Scientist: The target is the DUF7684 domain-containing protein from Aurantiacibacter aquimixticola.

Target sequence: MSRRYLHLPPDSRPPDFDSVPRRIVVIADCEVHREWMSHIATWLVDAGALYVITWGIACEDWHDAVDWALLKIFDYGPIPDEKHIMTTWHSNEPVEEAFWFAGHSAFHPTEELVETLILDVSPANREAAIMESYSKAQVCDE

Starting minibinder: RRRAKMSFLFRIDDPDEVEEIAEEFLNMSTPREWRERLPRVELDDEVRFEVVDARLMEFDGMPFLKITLVEIEDD

Modelled complex:
Amino acid sequence: MSRRYLHLPPDSRPPDFDSVPRRIVVIADCEVHREWMSHIATWLVDAGALYVITWGIACEDWHDAVDWALLKIFDYGPIPDEKHIMTTWHSNEPVEEAFWFAGHSAFHPTEELVETLILDVSPANREAAIMESYSKAQVCDE
Amino acid sequence: RRRAKMSFLFRIDDPDEVEEIAEEFLNMSTPREWRERLPRVELDDEVRFEVVDARLMEFDGMPFLKITLVEIEDD
């Protein structure tokens, strides 16, 4: 399983990603504009997100934004099983619990997820700290 | 309290049926019942959820029923 970190400052333009089956962990550490949140959610769907775990500020709104984006992309019609996005939000718990859930419970029913993307929505890059915390939360068997 | 939450959105064709449909989901107690009513989404066997809310939402001028599930903690 590939692990990847992306720092996404509020109001920034997301990079172009190939569409591959992804697990996304959204870490929301700041308030963001609702229209931008919707744009990022659409980008996640286009990038192949099939399981989205959200934690932090307005994490339910991030969760809902992905669900709305998927519905919009399919014009509110039927969604094939392999295109359904599993989404969860994690409130009132430390981020390490969301990281553990992402590594141990976040399975898609029909698709093998080939990459886990940690999407850090924050003003500053925190790659070293976040990726260390993610690894520690997996209760490494090594 | 560590409680993962999940929601599903259902397009409502007949607004007069909203309360009946919402009550049906709130009375579900097993993953089998959920799978018969939810869009084809399978929950991980190691993660268990219960339905805790069902409410009408509007998006793009269309009514949706939002069903909310919360992770059941094992004792």
């Amino acid at each position: 399983m590939s692990r990847r970190y992306l720092h996404l400052p509020p109001d920034s333009r997301p990079p172009d990603f190939d569409s591959v089956p992804r697990r996304i962990v959204v870490i929301a550490d700041c308030e963001v504009h609702r229209e931008w949140m919707s744009h990022i959610a659409t980008w996640l769907v286009d990038a192949g997100a099939l399981y989205v775990i959200t934690w932090g500020i307005a994490c339910e709104d991030w969760h809902d934004a992905v669900d709305w984006a998927l519905l919009k992309i399919f014009d509110y019609g039927p969604i094939p099983d392999e295109k359904h996005i599993m989404t969860t939000w994690h409130s009132n718990e430390p981020v390490e619990e969301a990281f553990w859930f992402a590594g141990h419970s976040a399975f898609h029913p029909t698709e093998e997820l080939v990459e886990t993307l940690i999407l850090d929505v924050s003003p500053a890059n925190r790659e070293a700290a976040i990726m260390e915390s993610y690894s520690k939360a997996q209760v490494c068997d090594e | 309290r560590r409680r993962a939450k999940m929601s599903f959105l259902f397009r409502i064709d007949d607004p007069d049926e909203v309360e009946e449909i919402a009550e049906e989901f709130l009375n579900m107690s097993t993953p089998r019942e959920w799978r018969e009513r939810l869009p084809r989404v399978e929950l991980d066997d190691e993660v268990r959820f219960e339905v805790v809310d069902a409410r009408l939402m509007e998006f793009d001028g269309m009514p949706f029923l939002k069903i909310t599930l919360v992770e059941i903690e094992d004792d």

Colleague: All structures and outcomes here are computed predictions, untested by experiment.

Scientist: The binder's Leu9 rests against target Asp67, Trp68 and Leu71, and its Val41 grazes target Met86. Is Leu9→Phe with Val41→Ile deleterious to binding?

Colleague: No, it is predicted to be advantageous, and this becomes the working design. Phe9 lies against target Asp64, Asp67 and Trp68, Ile41 still grazes Met86, and binder Arg2 shifts from target Glu93 to Trp100. An aromatic ring may suit Trp68, but neither substitution can be credited alone.

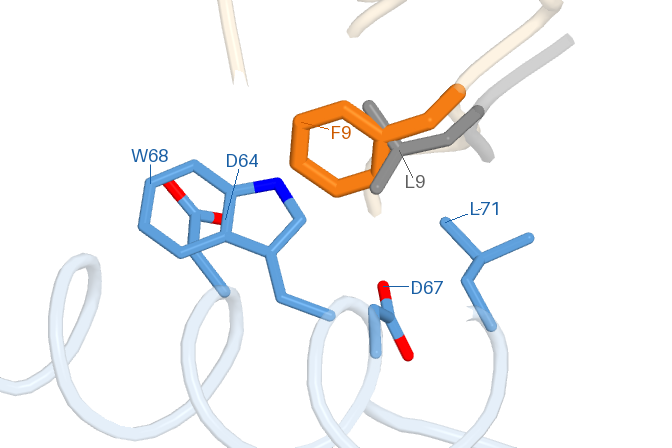
Leu9→Phe beside target Asp64, Asp67, Trp68 and Leu71, with the old side chain gray, the new one orange and target residues blue. Here and below, any dashes link polar atoms that lie close in one sampled model; the discussion ignores those that don't recur across predictions.

Scientist: Binder Lys5 pairs backbones with target Trp89 and hydrogen-bonds to Ser91. Binder Phe59 touches target Trp68 and, like binder Met62, target Tyr76. Do Lys5→Ser, Phe59→Arg and Met62→Lys leave binding increased, decreased or unchanged?

Colleague: Increased, in the prediction, and all three carry forward. Ser5 keeps the backbone pairing, which needs no long side chain. Arg59 and Lys62 keep the aromatic contacts, and their positive charges may suit this acidic target.

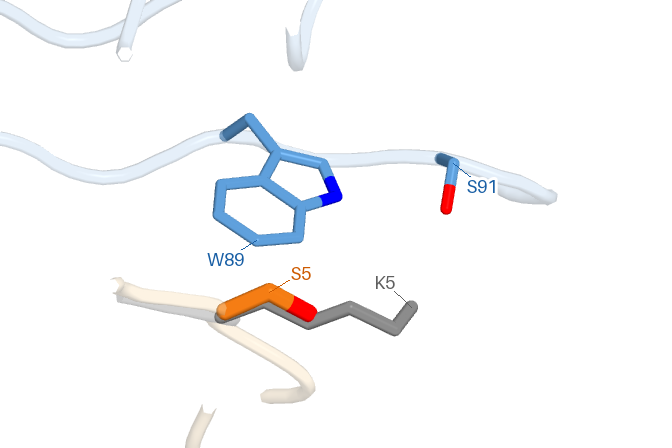
Lys5→Ser beside target Trp89 and Ser91.

Scientist: Binder Ser7 touches target Trp89 and hydrogen-bonds through its backbone to His63, while the binder's loop residue Asp44 has no stable partner. Good or bad for binding: Ser7→Ala with Asp44→Arg?

Colleague: Good, as modelled, and both join the working design. Ala7 stays against Trp89 without the hydrogen bond, and Arg44 brushes target Ser105. The contacts don't readily explain the gain.

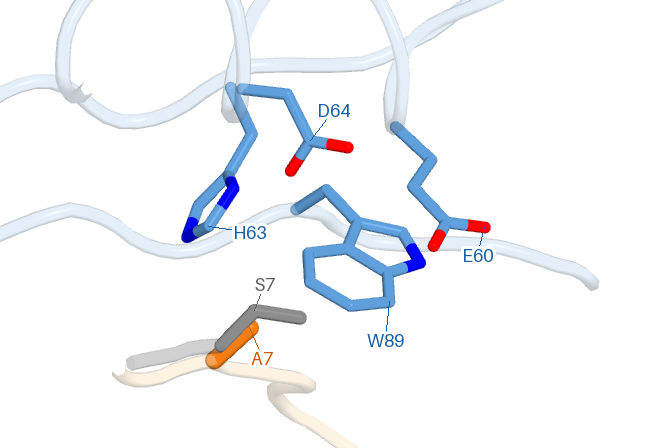
Ser7→Ala among target Glu60, His63, Asp64 and Trp89.

Scientist: Binder Met6 skims target His63, Thr87, Thr88 and Trp89, and the binder's terminal Asp75 makes no lasting contact. Is Met6→Gln with Asp75→Gln deleterious?

Colleague: No, it is predicted to be neutral, so neither is kept. Gln6 settles against target Thr88 and Gln75 stays free. Glutamine, similar in length, seems an adequate stand-in for methionine.

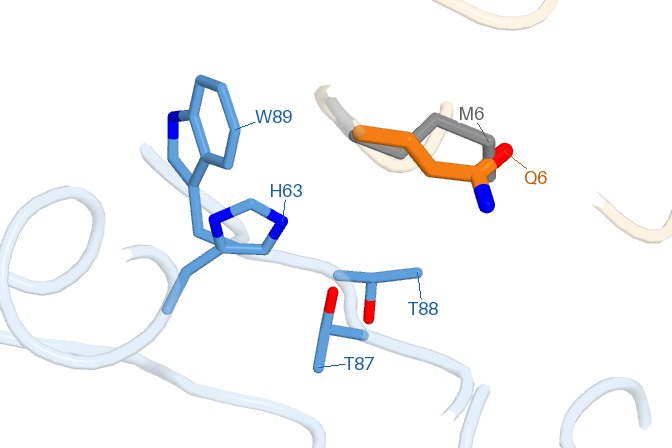
Met6→Gln near target His63, Thr87, Thr88 and Trp89.

Scientist: On the binder's third strand, Lys62 touches target Tyr76, and Lys66 forms salt bridges with target Glu60 and Asp64. How would you classify Lys62→Phe with Lys66→Asn?

Colleague: Predicted binding is greatly decreased, and both are dropped. Phe62 still meets Tyr76, but Asn66 loses the salt bridges. That loss is the likelier cause, since asparagine is short and uncharged.

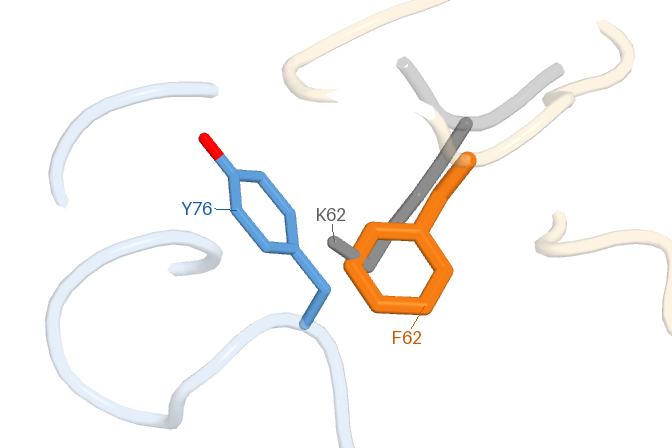
Lys62→Phe beside target Tyr76.

Scientist: Binder Arg3 grazes target Trp89, His90 and Glu93, and binder Met6 lightly touches the region around target Thr88. Good or bad: Arg3→Lys with Met6→Gln?

Colleague: Neither, by the prediction, so the working design stands. Lys3 grazes only Glu93, and Gln6 again rests on Thr88. The charge is conserved, and the lost contacts are probably too light to matter.

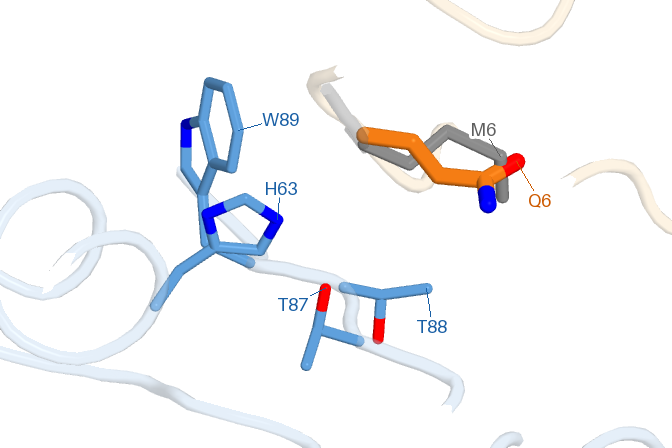
Met6→Gln with target His63, Thr87, Thr88 and Trp89.

Scientist: Is Lys66→Arg with Asp75→Gln deleterious? The lysine bridges to target Glu60 and Asp64, and the aspartate is unengaged.

Colleague: No, the computed effect is neutral, and neither is adopted. Arg66 makes the same salt bridges, while Gln75 finds no partner. The acidic pair appears to accept either long, positive side chain.

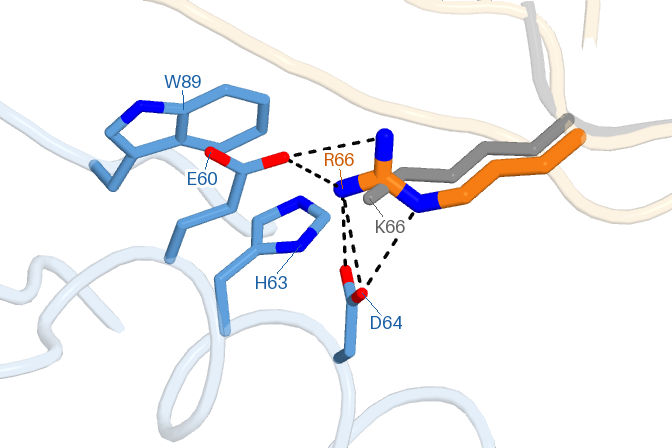
Lys66→Arg near target Glu60, His63, Asp64 and Trp89.

Scientist: Binder Arg3 skims the area around target Trp89, binder Phe9 covers target Asp64, Asp67, Trp68 and Leu71, and binder Arg40 touches target His84. Classify Arg3→Tyr, Phe9→Tyr and Arg40→Asn together.

Colleague: Modelled binding is sharply decreased, so none is kept. Tyr3 makes only glancing contact, Tyr9 hydrogen-bonds to target Asp64, and Asn40 moves to target Asp81. Burying a hydroxyl or removing two positive charges could be costly, but these effects can't be separated.

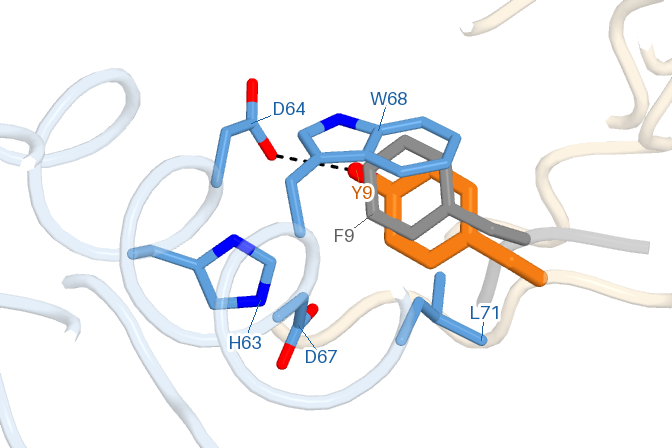
Phe9→Tyr among target His63, Asp64, Asp67, Trp68 and Leu71.

Scientist: Good or bad: Arg44→Phe, Phe64→Tyr and Lys66→His? The arginine brushes target Ser105, the phenylalanine lies against target Trp68 and Tyr76, and the lysine pairs with target Glu60 and Asp64.

Colleague: Very bad, in the prediction, and the design is set aside. It has no reliable placement on the target, so there are no new contacts to read. Histidine, shorter and mostly uncharged, plausibly cannot sustain the salt bridges, though the other substitutions may contribute.

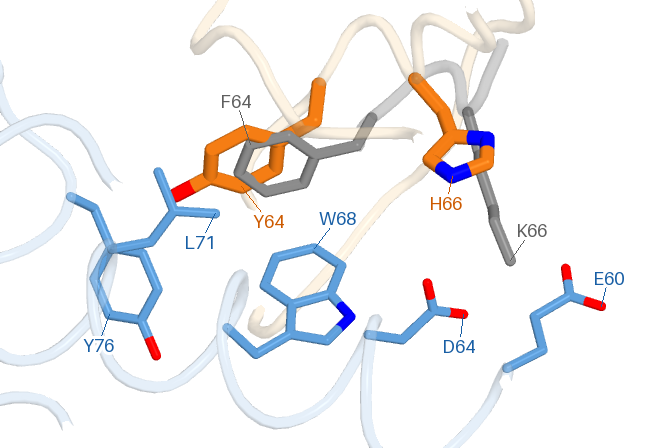
Phe64→Tyr and Lys66→His with target Glu60, Asp64, Trp68, Leu71 and Tyr76.

Scientist: Are Phe9→Leu, Arg40→Phe and Lys66→Arg deleterious? The old residues meet the target's Trp68 helix, its His84, and its Glu60 and Asp64, respectively.

Colleague: No, they are predicted to be neutral together, and the working design stays. Leu9 keeps target Trp68 and Leu71, Phe40 rests on His84, and Arg66 preserves the salt bridges. Added contacts, including binder Met57 with target Trp68 and binder Phe64 with target Leu71, may offset leucine's smaller footprint.

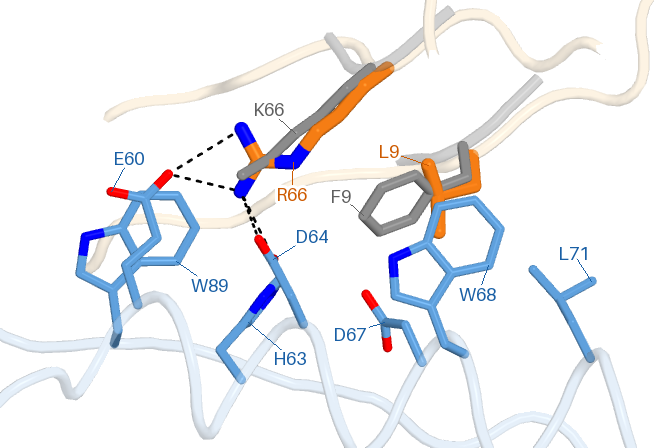
Phe9→Leu and Lys66→Arg near target Glu60, Asp64, Asp67, Trp68 and Leu71.

Scientist: Binder Ala7 sits against target Trp89, and binder Arg59 against target Trp68 and Tyr76. Is binding increased, decreased or unchanged by Ala7→Leu with Arg59→Tyr?

Colleague: Greatly decreased, as computed, and both are discarded. No dependable bound arrangement emerges. Leucine may be too bulky where the first strand lies close to the target, but the tyrosine could also be responsible.

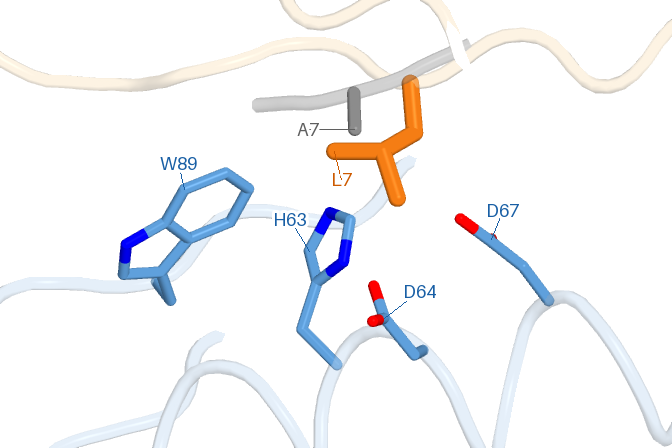
Ala7→Leu among target His63, Asp64, Asp67 and Trp89.

Scientist: Good or bad: Arg40→Ile, Arg59→Lys and Lys62→Leu? At present the first touches target His84, the second target Trp68 and Tyr76, and the third Tyr76 alone.

Colleague: Neither good nor bad for predicted binding, so none carries forward. Ile40 lets go of His84, while Lys59 and Leu62 keep their positions' contacts. Those target rings seem content with a stretch of hydrocarbon, and position 62 may not need a charge.

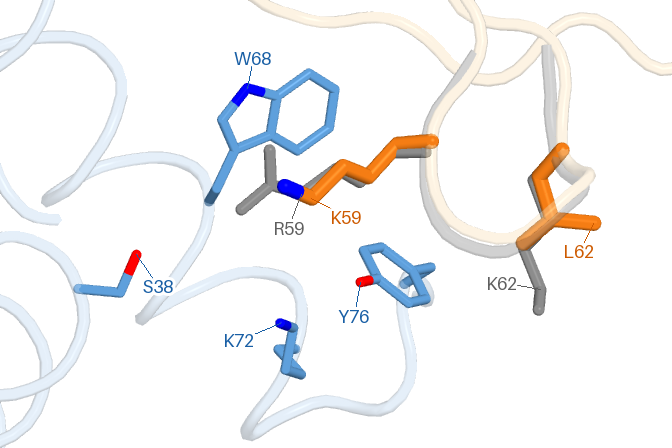
Arg59→Lys and Lys62→Leu with target Ser38, Trp68, Lys72 and Tyr76.

Scientist: Binder Arg40 touches target His84, while binder Leu43 in the loop and Glu73 on the third strand lack stable partners. Are Arg40→Ser, Leu43→Gly and Glu73→Ile deleterious?

Colleague: No, they are predicted to be advantageous, and all enter the working design. Ser40 keeps His84, Ile73 reaches target Phe101, and binder Met57 meets target Trp68. Replacing an acid with a hydrophobic side chain beside Phe101 is a plausible reason, though the loop substitutions may share the credit.

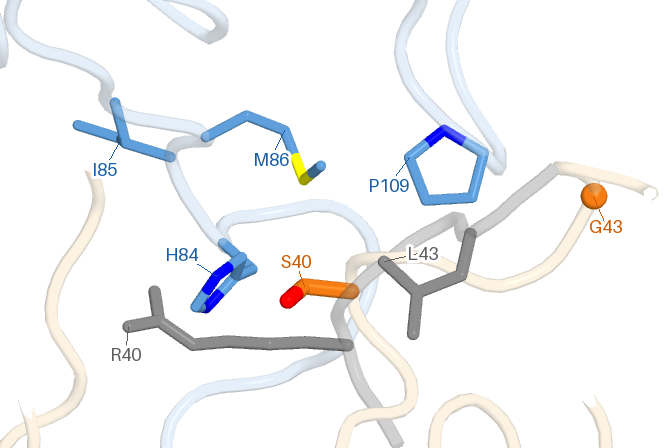
Arg40→Ser and Leu43→Gly near target His84, Ile85, Met86 and Pro109.

Scientist: Binder Pro39 grazes target Pro109, and binder Asp75 remains free. How would you classify Pro39→Glu with Asp75→Gln?

Colleague: Expected binding is decreased, so neither stays. Gln75 reaches target Glu142, but Glu39 has no partner, and binder Met6 and Ser40 lose target Thr88 and His84, respectively. Since Gln75 appears in neutral designs, I suspect the loop's lost rigidity or added negative charge.

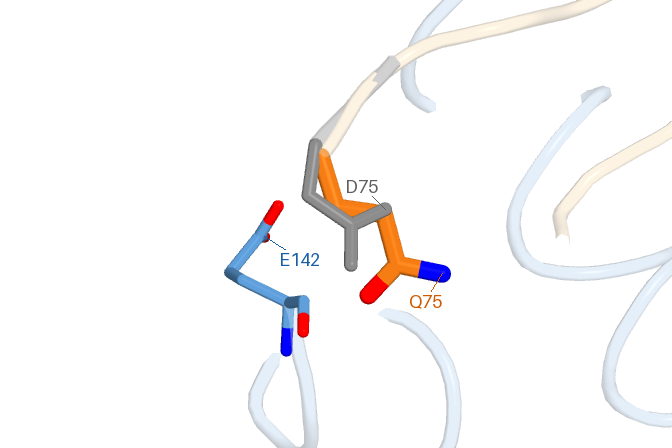
Asp75→Gln beside target Glu142.

Scientist: In the working design, Met6 rests on target Thr88, and binder Asp13 sits in a loop without lasting contact. Good or bad: Met6→Gln with Asp13→Arg?

Colleague: Neither, as modelled, and they are not retained. Gln6 keeps Thr88 and Arg13 remains unengaged. Extra positive charge apparently offers little at a position with no partner.

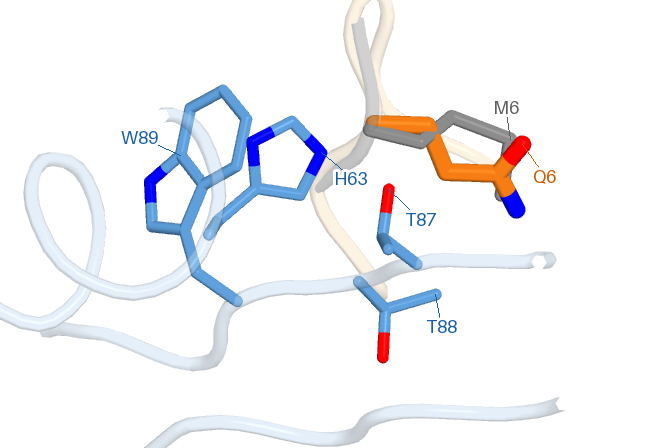
Met6→Gln alongside target His63, Thr87, Thr88 and Trp89.

Scientist: Binder Phe9 spans target Asp64, Asp67, Trp68 and Leu71, and binder Ser40 touches target His84. Is Phe9→Leu with Ser40→Phe deleterious?

Colleague: No, the prediction is neutral, leaving the working design as it is. Leu9 holds only Trp68 and Leu71, while Phe40 spreads over target His84, Met86 and Pro109. Either the changes cancel, or leucine serves about as well as phenylalanine at position 9.

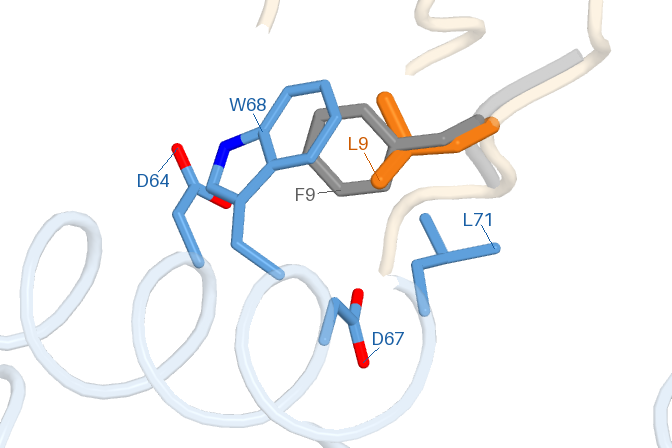
Phe9→Leu beside target Asp64, Asp67, Trp68 and Leu71.

Scientist: Classify Met6→Gln, Leu38→Glu and Glu46→Gly. The methionine lies on target Thr88, and the two loop residues have no regular contact with the target.

Colleague: Computed binding is decreased, and the design is dropped. Gln6 keeps Thr88, and Glu38 and Gly46 stay unengaged, but binder Ser40 loses target His84. Gln6 is tolerated elsewhere, so an altered loop shape is the likelier cause.

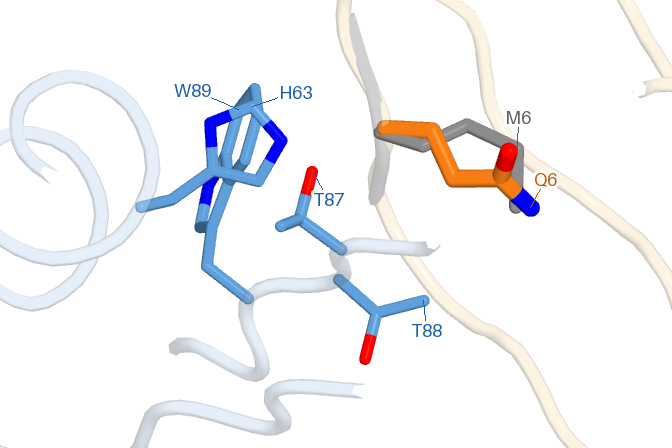
Met6→Gln shown with target His63, Thr87, Thr88 and Trp89.

Scientist: Good or bad: Ala7→Glu, Arg59→Tyr and Ile73→Leu? The alanine touches target Trp89, the arginine target Trp68 and Tyr76, and the isoleucine target Phe101.

Colleague: Very bad for predicted binding, and none is kept. The binder cannot be placed with confidence. Glutamate would bring bulk and negative charge near target Glu60 and Asp64. However, both designs that enlarge Ala7 also carry Tyr59, so the cause remains open.

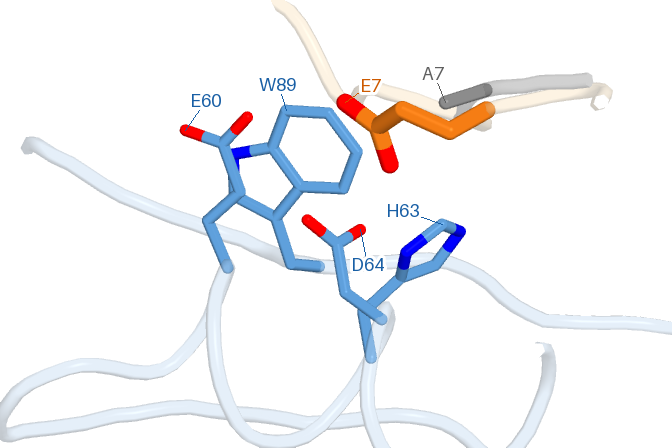
Ala7→Glu, laid onto the earlier design's pose, near target Glu60, His63, Asp64 and Trp89.

Scientist: Binder Ala4 nestles against target Thr88 and Phe101, binder Ala7 against target Trp89, and binder Arg59 against target Trp68 and Tyr76. Are Ala4→Ser, Ala7→Gly and Arg59→Ala deleterious?

Colleague: Yes, they are predicted to be strongly deleterious. Ser4 keeps its neighbours, Gly7 trades Trp89 for a backbone hydrogen bond to target His63, and Ala59 no longer reaches Tyr76. Lost packing on those rings, or a strand loosened by glycine, could explain it.

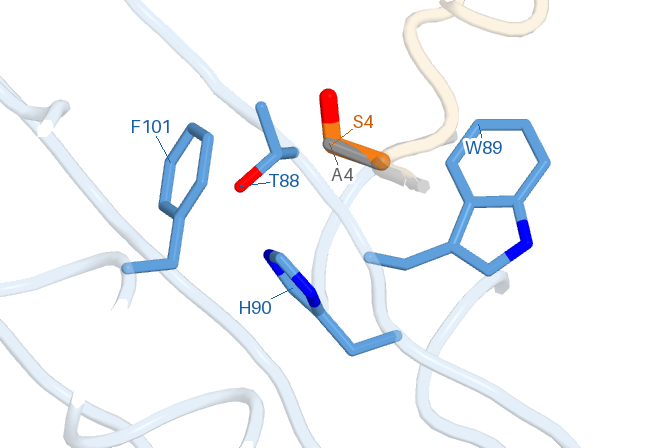
Ala4→Ser near target Thr88, Trp89, His90 and Phe101.

Scientist: Which design is best overall?

Colleague: The working design carrying Lys5→Ser, Ser7→Ala, Leu9→Phe, Arg40→Ser, Val41→Ile, Leu43→Gly, Asp44→Arg, Phe59→Arg, Met62→Lys and Glu73→Ile. It is predicted to bind far better than the start, with a confidently modelled interface.

Its sequence: RRRASMAFFFRIDDPDEVEEIAEEFLNMSTPREWRERLPSIEGRDEVRFEVVDARLMERDGKPFLKITLVEIIDD

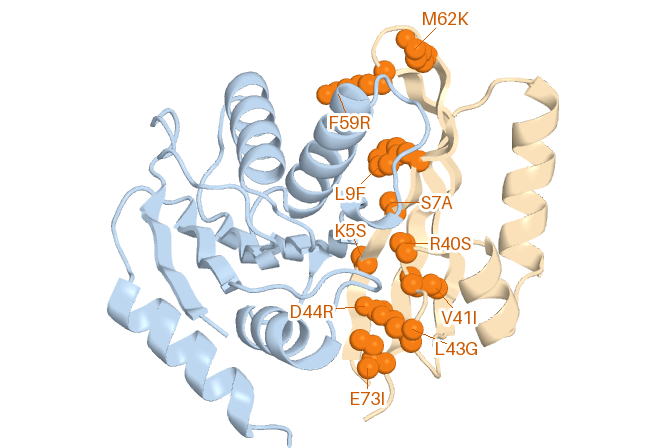
The final complex, with the target pale blue, the binder pale orange and side chains that differ from the start as orange spheres.

Scientist: So what does this target want from a binder?

Colleague: The predictions favor a first strand that pairs its backbone with target Trp89 through position 5, with small residues at 4 and 7 and phenylalanine or leucine at 9 against target Trp68 and Leu71. They also favor lysine or arginine at 66, facing target Glu60 and Asp64.

The target's Trp68 and Tyr76 are covered by binder Met57, Asp60 and Phe64, together with arginine or lysine at 59 and lysine or leucine at 62. Elsewhere, hydrophobic Ile73 meets target Phe101, and binder Arg2 lies on target Trp100 while bridging to Glu97. Binder position 6 accepts glutamine, and 40 takes varied side chains.

The predictions disfavor designs that remove the positive charge at 66, put leucine, glutamate or glycine at 7, tyrosine at 9, or tyrosine or alanine at 59, or add glutamate to the loop at 38 or 39. Each of those comes with other substitutions, so treat them as suspects to avoid while preserving the strand pairing, aromatic packing and salt bridges.